Nanobody substitutions against barrier-to-autointegration factor 1

The nanobody covers a largely helical surface, bordered by loops, on barrier-to-autointegration factor 1 from bdelloid rotifers. All structures and binding effects described here are computed, not measured.

Target: MSSSTTQKFREFMAEPIGDKSIRDVPGIGDVLGTKLSEAGYERAYTLFGKYLLCDKDVEQFQDWIQTQCGANSHQAKSAAQAFADWAEAFI

Starting nanobody: QVKLEESGGGLVQAGRSLRLSCAASEHLSDFIIMGWFRQAPGKERESVAVIAIEDGHPSYADSVKGRFTISRDNAKKTLYLQMNSLKPEDTAVYYCAAIYRDIRNAMSWGQGTQVTVSS

Folding the sequences together gives this model.
């Protein structure tokens, strides 16, 4: 674990999602971000829409993102947790 | 916050179609996401379809994929849900919701419109 991973999570939680890139989502770097962008998920909010369709079922979203872009379980969990915490704080 | 007003619900036979509308009191560009949610009697509210407003990217629940289409018309400040091949299992109150781009109390809900599908 690096402090940059913790920093990315803190930065994601600090404000509304706005126009954040898919690559600003915790767990999503250049490789996964490119695959998601090619599938039409260019912005964080687009992926958040998919999270909402899982009705807060974290495992369903994690399985989907692993299949969609090849995320490992840690990357999938980080993204799901970021959206769950964001929703809890802002919705 | 925005006022969201749903319309287009009603009683319809299975296999038929309905189109729901949700009129917003402000420009849709104020939101990152709008969506349709539904609540059937005795069940928790569930997501049906959402659309990312700026890029128009839709997402659908598995139970409605291929039958329902979400869209929006920015000029009319209106969100739509085209519901084809309706089934009795689609019976619910349908709610429009919007998530603001830039405010902390980000989510607003409409009052809901009843859809009843008879066999």
């Amino acid at each position: 674990m690096s402090s940059s991973t913790t920093q990315k999570f803190r930065e994601f939680m600090a404000e509304p999602i706005g126009d954040k890139s898919i690559r600003d989502v915790p767990g999503i770097g250049d490789v996964l971000g490119t695959k998601l962008s090619e599938a039409g998920y260019e912005r964080a909010y687009t992926l958040f829409g998919k999270y909402l369709l899982c009705d807060k079922d974290v495992e369903q979203f994690q399985d989907w993102i692993q299949t969609q872009c090849g995320a490992n379980s840690h990357q999938a969990k980080s993204a799901a947790q970021a959206f769950a915490d964001w929703a809890e704080a802002f919705i | 916050q925005v006022k969201l007003e749903e319309s287009g619900g009603g009683l319809v036979q299975a296999g038929r179609s309905l189109r729901l509308s949700c009129a917003a009191s402000e420009h849709l560009s104020d939101f990152i996401i709008m969506g349709w949610f539904r609540q059937a009697p005795g069940k928790e509210r569930e997501s049906v379809a959402v659309i990312a407003i700026e890029d128009g990217h839709p997402s659908y629940a598995d139970s409605v994929k291929g039958r329902f289409t979400i869209s929006r018309d920015n000029a009319k400040k209106t969100l739509y849900l085209q519901m084809n091949s309706l089934k009795p299992e689609d019976t619910a109150v349908y709610y429009c919701a919007a998530i603001y781009r830039d405010i902390r109390n980000a989510m607003s809900w409409g009052q809901g419109t009843q859809v009843t599908v008879s066999s």

Numbering runs sequentially along each chain, without an antibody scheme. Substitutions are always in the binder, and each mutant is built from and compared with the incumbent, the best design so far.

What does I32V/E54F/R104I do to the starting design? I32 in CDR1 rests on target Y45. E54 in CDR2 hydrogen-bonds to that tyrosine but lies near the like-charged target D19. R104 in CDR3 bonds to the target's A14 backbone and touches its F90.

Result: Predicted affinity falls. V32 contacts target I17 and Y45, F54 only grazes Y45, and I104 shifts to target E15 and P16. Both hydrogen bonds go, as does one between the backbones of binder A106 and target F90, perhaps outweighing the new nonpolar contacts.

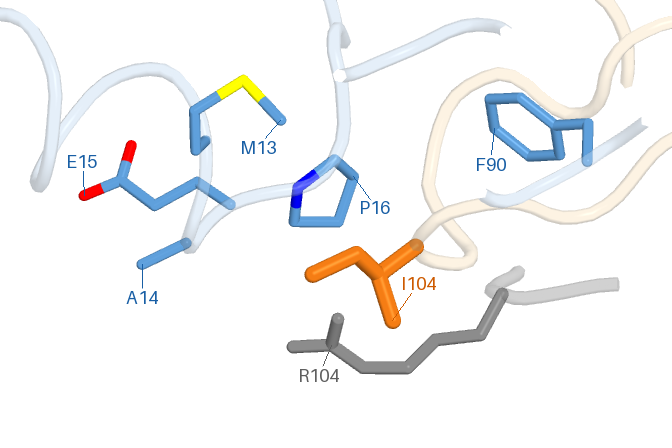
R104I near target A14, E15, P16 and F90, with the old side chain gray, the new one orange and target residues blue. Dashes in these pictures mark polar contacts in a single prediction; the text follows the consensus of the predictions, so the two can differ.

How does I99V fare? This CDR3 isoleucine lightly brushes target F48, L52, W86 and I91.

Result: The mutant is a poorer predicted binder. V99 settles against target F48, but binder D55 loses its hydrogen bond to target T46. The shorter side chain may shift how the binder sits.

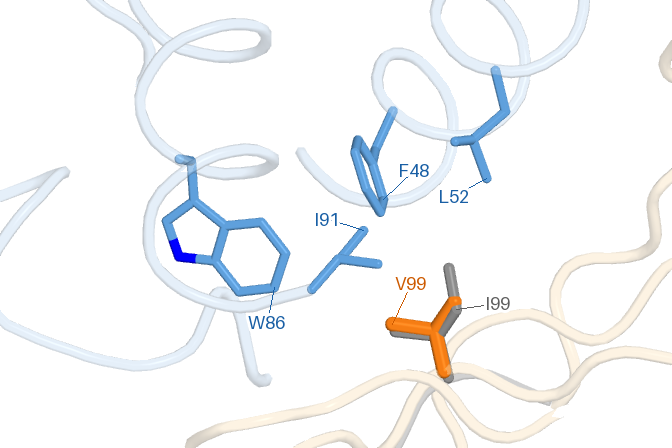
I99V with target F48, L52, W86 and I91.

What follows from A52P/S59R/N105I? In CDR2, A52 lies against target Y45 and T46, and S59 against target L53. N105 in CDR3 skims target F90.

Result: The set is predicted to be strongly deleterious, and no reliable binding arrangement emerges. Proline could strain CDR2, or arginine could be repelled by target K50, but neither effect is isolated.

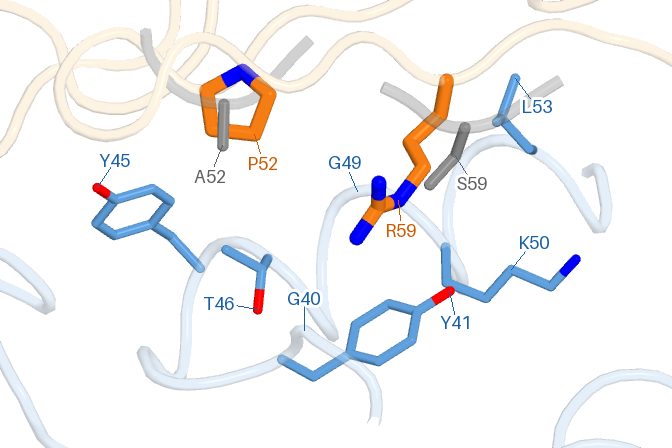
S59R and A52P near target Y45, T46, K50 and L53.

What happens with M107V, where the CDR3 methionine leans on the target's terminal I91?

Result: Predicted affinity falls sharply, and the complex cannot be modelled with confidence. Short, branched valine may be a poor replacement for a long, flexible side chain here.

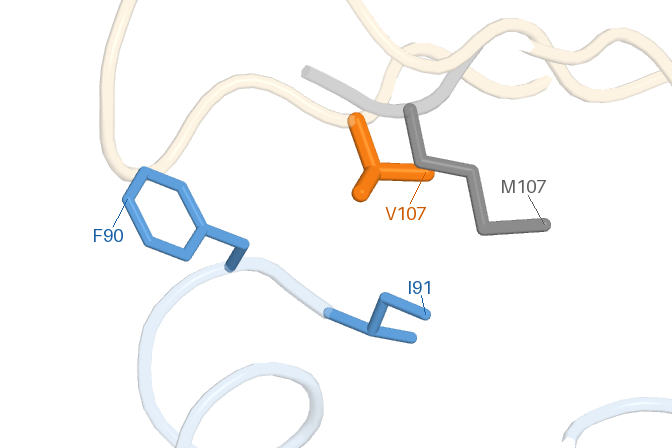
M107V beside target F90 and I91.

What is the effect of I33F/D55L/H57S? I33 in CDR1 sits on target F48 and L52. In CDR2, binder D55 hydrogen-bonds to target T46, while H57 covers target G40, Y41 and T46.

Result: This mutant is predicted to bind much worse, and its placement is uncertain. Crowding by phenylalanine, a lost hydrogen bond and removal of the histidine ring are all possible causes.

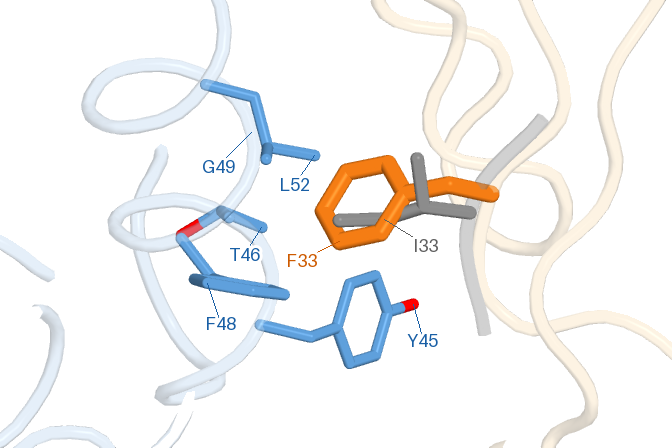
I33F with target Y45, F48, G49 and L52.

What does I32T change, given that the isoleucine rests on target Y45?

Result: It is a far poorer predicted binder. T32 only brushes target G18 and Y45, binder D55 loses its bond to target T46, and binder H57 leaves target G40 and Y41. A polar hydroxyl probably suits this spot poorly, and the disturbance seems to spread to CDR2.

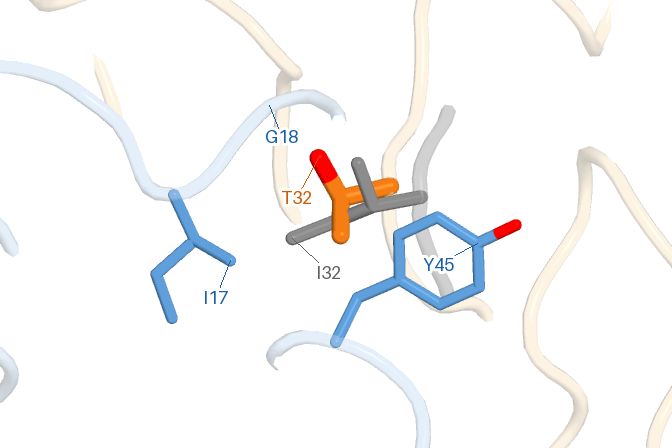
I32T near target I17, G18 and Y45.

How does H57Y/S59Y/I99V compare? H57 contacts target G40, Y41 and T46, S59 meets target L53, and I99 lies loosely by target F48, L52, W86 and I91.

Result: Predicted affinity drops steeply, with no dependable model of the complex. I99V alone carries a smaller penalty, so the tyrosines probably add to it, perhaps through crowding.

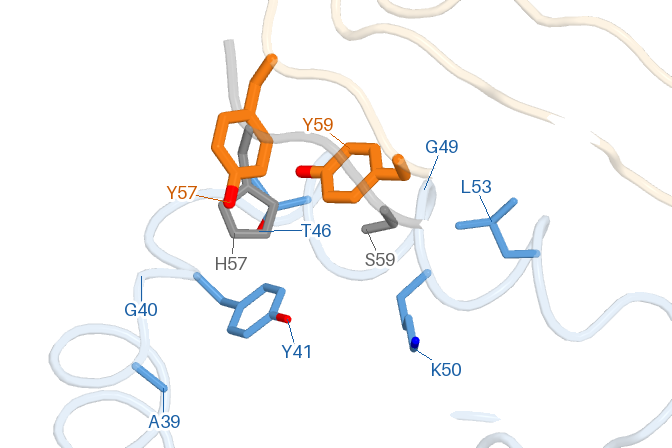
S59Y and H57Y near target G40, Y41, T46, K50 and L53.

What comes of D55E/S59L/R104S? Binder D55 bonds to target T46, S59 touches target L53, and R104 reaches the target's A14 backbone and F90.

Result: The combination is predicted to be beneficial and becomes the incumbent. E55 lies against target Y45 and hydrogen-bonds to it. L59 spreads over target Y41, G49, K50 and L53, while S104 keeps contact with target F90. Glutamate's reach and leucine's larger nonpolar surface plausibly help, though their shares cannot be separated here.

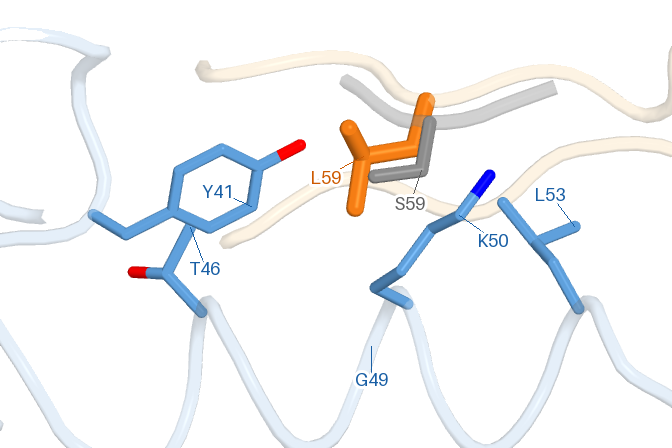
S59L with target Y41, G49, K50 and L53.

What does A106Y do? This CDR3 alanine forms a backbone-to-backbone hydrogen bond with target F90.

Result: The mutant is predicted to bind worse. The backbone bond survives, binder N105 gains contact with target F90, and binder R101 with target D19. These contacts do not explain the decline, though the added ring finds no clear partner.

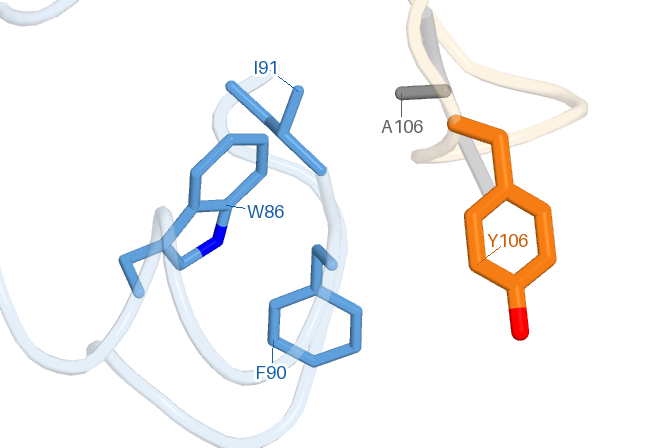
A106Y beside target W86, F90 and I91.

What about I33T, at the isoleucine lying on target F48 and L52?

Result: The substitution is predicted to be highly deleterious. T33 loses both contacts and merely skims target Y45. This hydrophobic patch probably needs a larger, less polar partner than threonine.

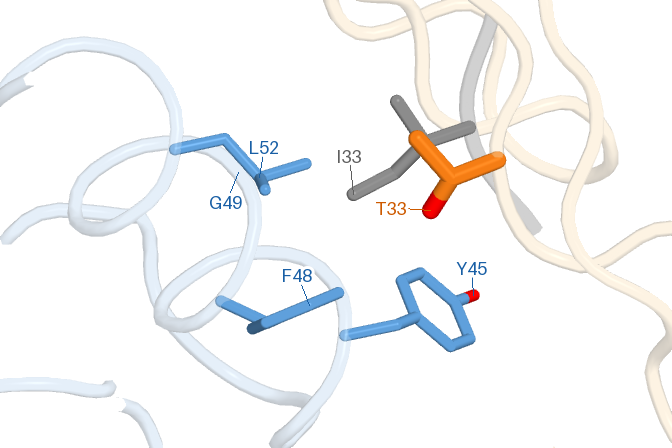
I33T with target Y45, F48 and L52.

How does I103R turn out? This CDR3 isoleucine makes only glancing contact with target P16.

Result: Predicted affinity rises, and the mutant becomes the incumbent, retaining D55E/S59L/R104S. R103 just brushes target P16 and F90, so the contacts offer little explanation. A charged side chain may simply suit a position with so little packing.

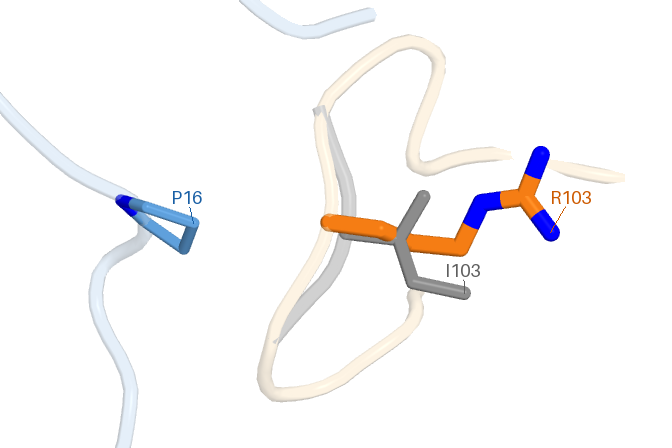
I103R near target P16.

What is the outcome of I32A/E54Q/R101T? I32 now touches target I17 and Y45, and E54 sits near the like-charged target D19. R101 in CDR3 forms a salt bridge with that aspartate and bonds through its backbone to target G18.

Result: This is a poorer predicted binder. A32 keeps target Y45 but loses I17, and Q54 grazes Y45. T101 preserves the backbone bond without the salt bridge, while binder E55 switches from target Y45 to T46. Together these losses may outweigh any relief of charge repulsion.

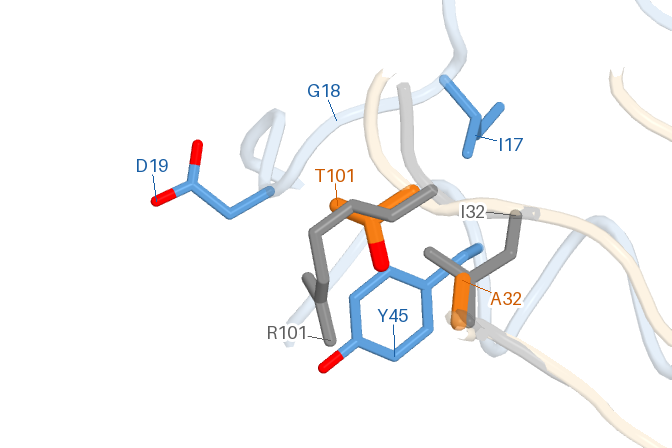
R101T and I32A with target I17, G18, D19 and Y45.

What does M107V do in the present incumbent, whose methionine still rests on target I91?

Result: Again, predicted affinity falls sharply. V107 keeps the contact and binder E54 gains a salt bridge to target R43, but binder I33 leaves target L52, H57 leaves target G40, and framework S47 loses a bond to the target's L53 backbone. Methionine may help seat the whole interface.

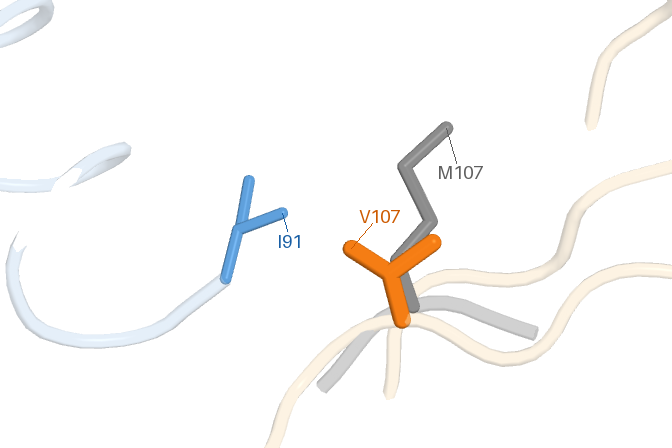
M107V beside target I91.

How does I33P/I99E/R101Y perform? I33 lies on target F48 and L52, I99 brushes those residues and target I91, and R101 engages target G18 and D19.

Result: The mutant is predicted to bind far worse and cannot be placed reliably on the target. Proline may distort CDR1, glutamate brings charge to a hydrophobic patch, and tyrosine cannot form the salt bridge. Any of these could contribute.

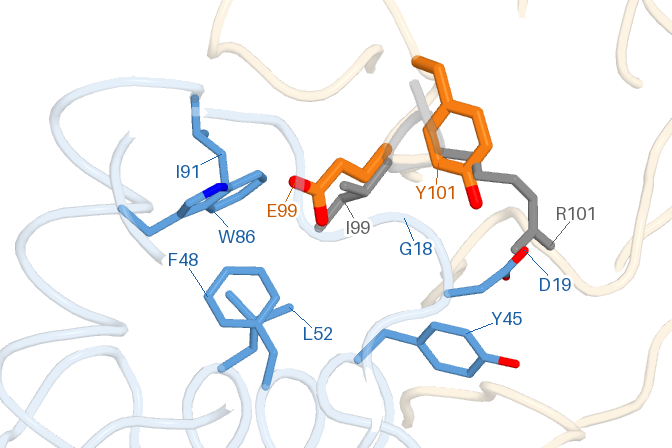
R101Y and I99E, laid onto the incumbent's pose, with target G18, D19, F48, L52 and I91.

What happens with E55L, where the glutamate both lies against target Y45 and hydrogen-bonds to it?

Result: It is predicted to be strongly deleterious. L55 still touches the tyrosine but cannot make the bond, and binder H57 and L59 lose target G40 and Y41, respectively. The carboxylate seems to help hold CDR2 in place.

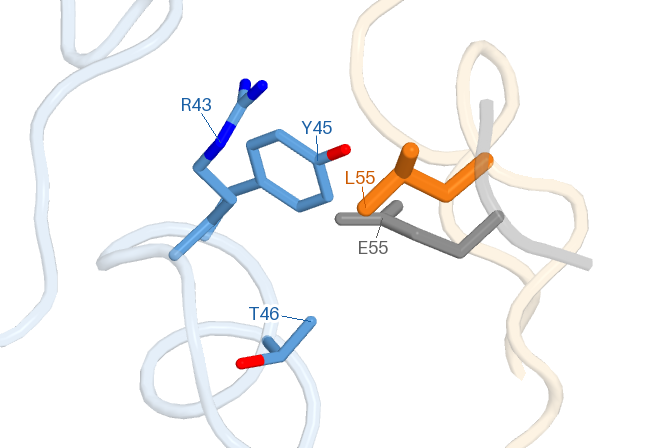
E55L with target R43, Y45 and T46.

What does E55D/D102E/A106L bring? E55 engages target Y45, D102 in CDR3 skims target P16 and G18, and A106 bonds to the target's F90 backbone.

Result: Predicted affinity falls. L106 keeps its backbone bond and adds packing against target W86 and F90. However, binder D55 only grazes target Y45 and T46, E102 just brushes target P16, and binder R101 loses target G18. The lost hydrogen bonds may outweigh the added packing.

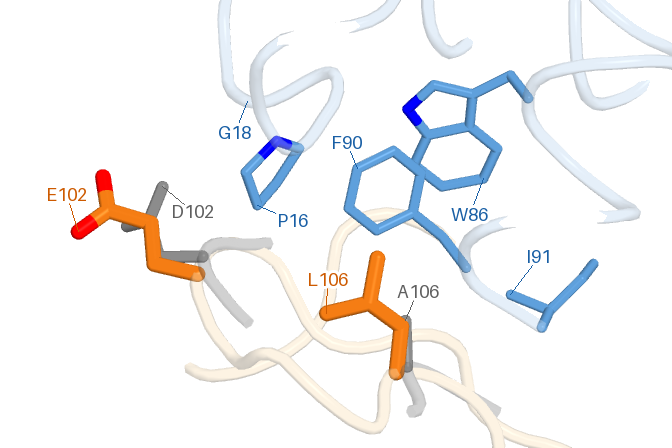
A106L and D102E near target P16, G18, W86 and F90.

The best design overall carries D55E/S59L/I103R/R104S. It is predicted to bind better than the starting nanobody, with moderate confidence in its modelled interface.

Final nanobody: QVKLEESGGGLVQAGRSLRLSCAASEHLSDFIIMGWFRQAPGKERESVAVIAIEEGHPLYADSVKGRFTISRDNAKKTLYLQMNSLKPEDTAVYYCAAIYRDRSNAMSWGQGTQVTVSS

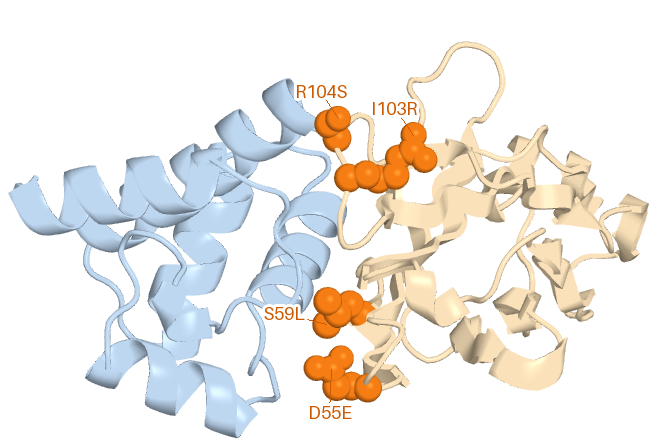
The whole final complex, with the target pale blue, the binder pale orange and side chains that differ from the start as orange spheres.

For this target, the predictions favor aliphatic side chains over its hydrophobic surface: binder I32 on target I17 and Y45, I33 on target F48 and L52 with I99 nearby, and M107 on target I91. Leucine at binder 59, covering target Y41 through L53, also looks favorable, though it is never tested alone.

The favored polar contacts are binder E55 bonding to target Y45 and, less certainly, binder R101 pairing with target D19. The best design also keeps binder H57 by target G40 and T46, framework S47 bonded to target L53 and D55, and the CDR3 backbone bonded to target F90. Arginine is preferred to isoleucine at binder 103, for unclear reasons.

In the binder, the predictions argue against threonine at 32 or 33, valine at 99 or 107, leucine at 55 and tyrosine at 106. Added hydrophobic contact tends not to pay when it displaces a hydrogen bond.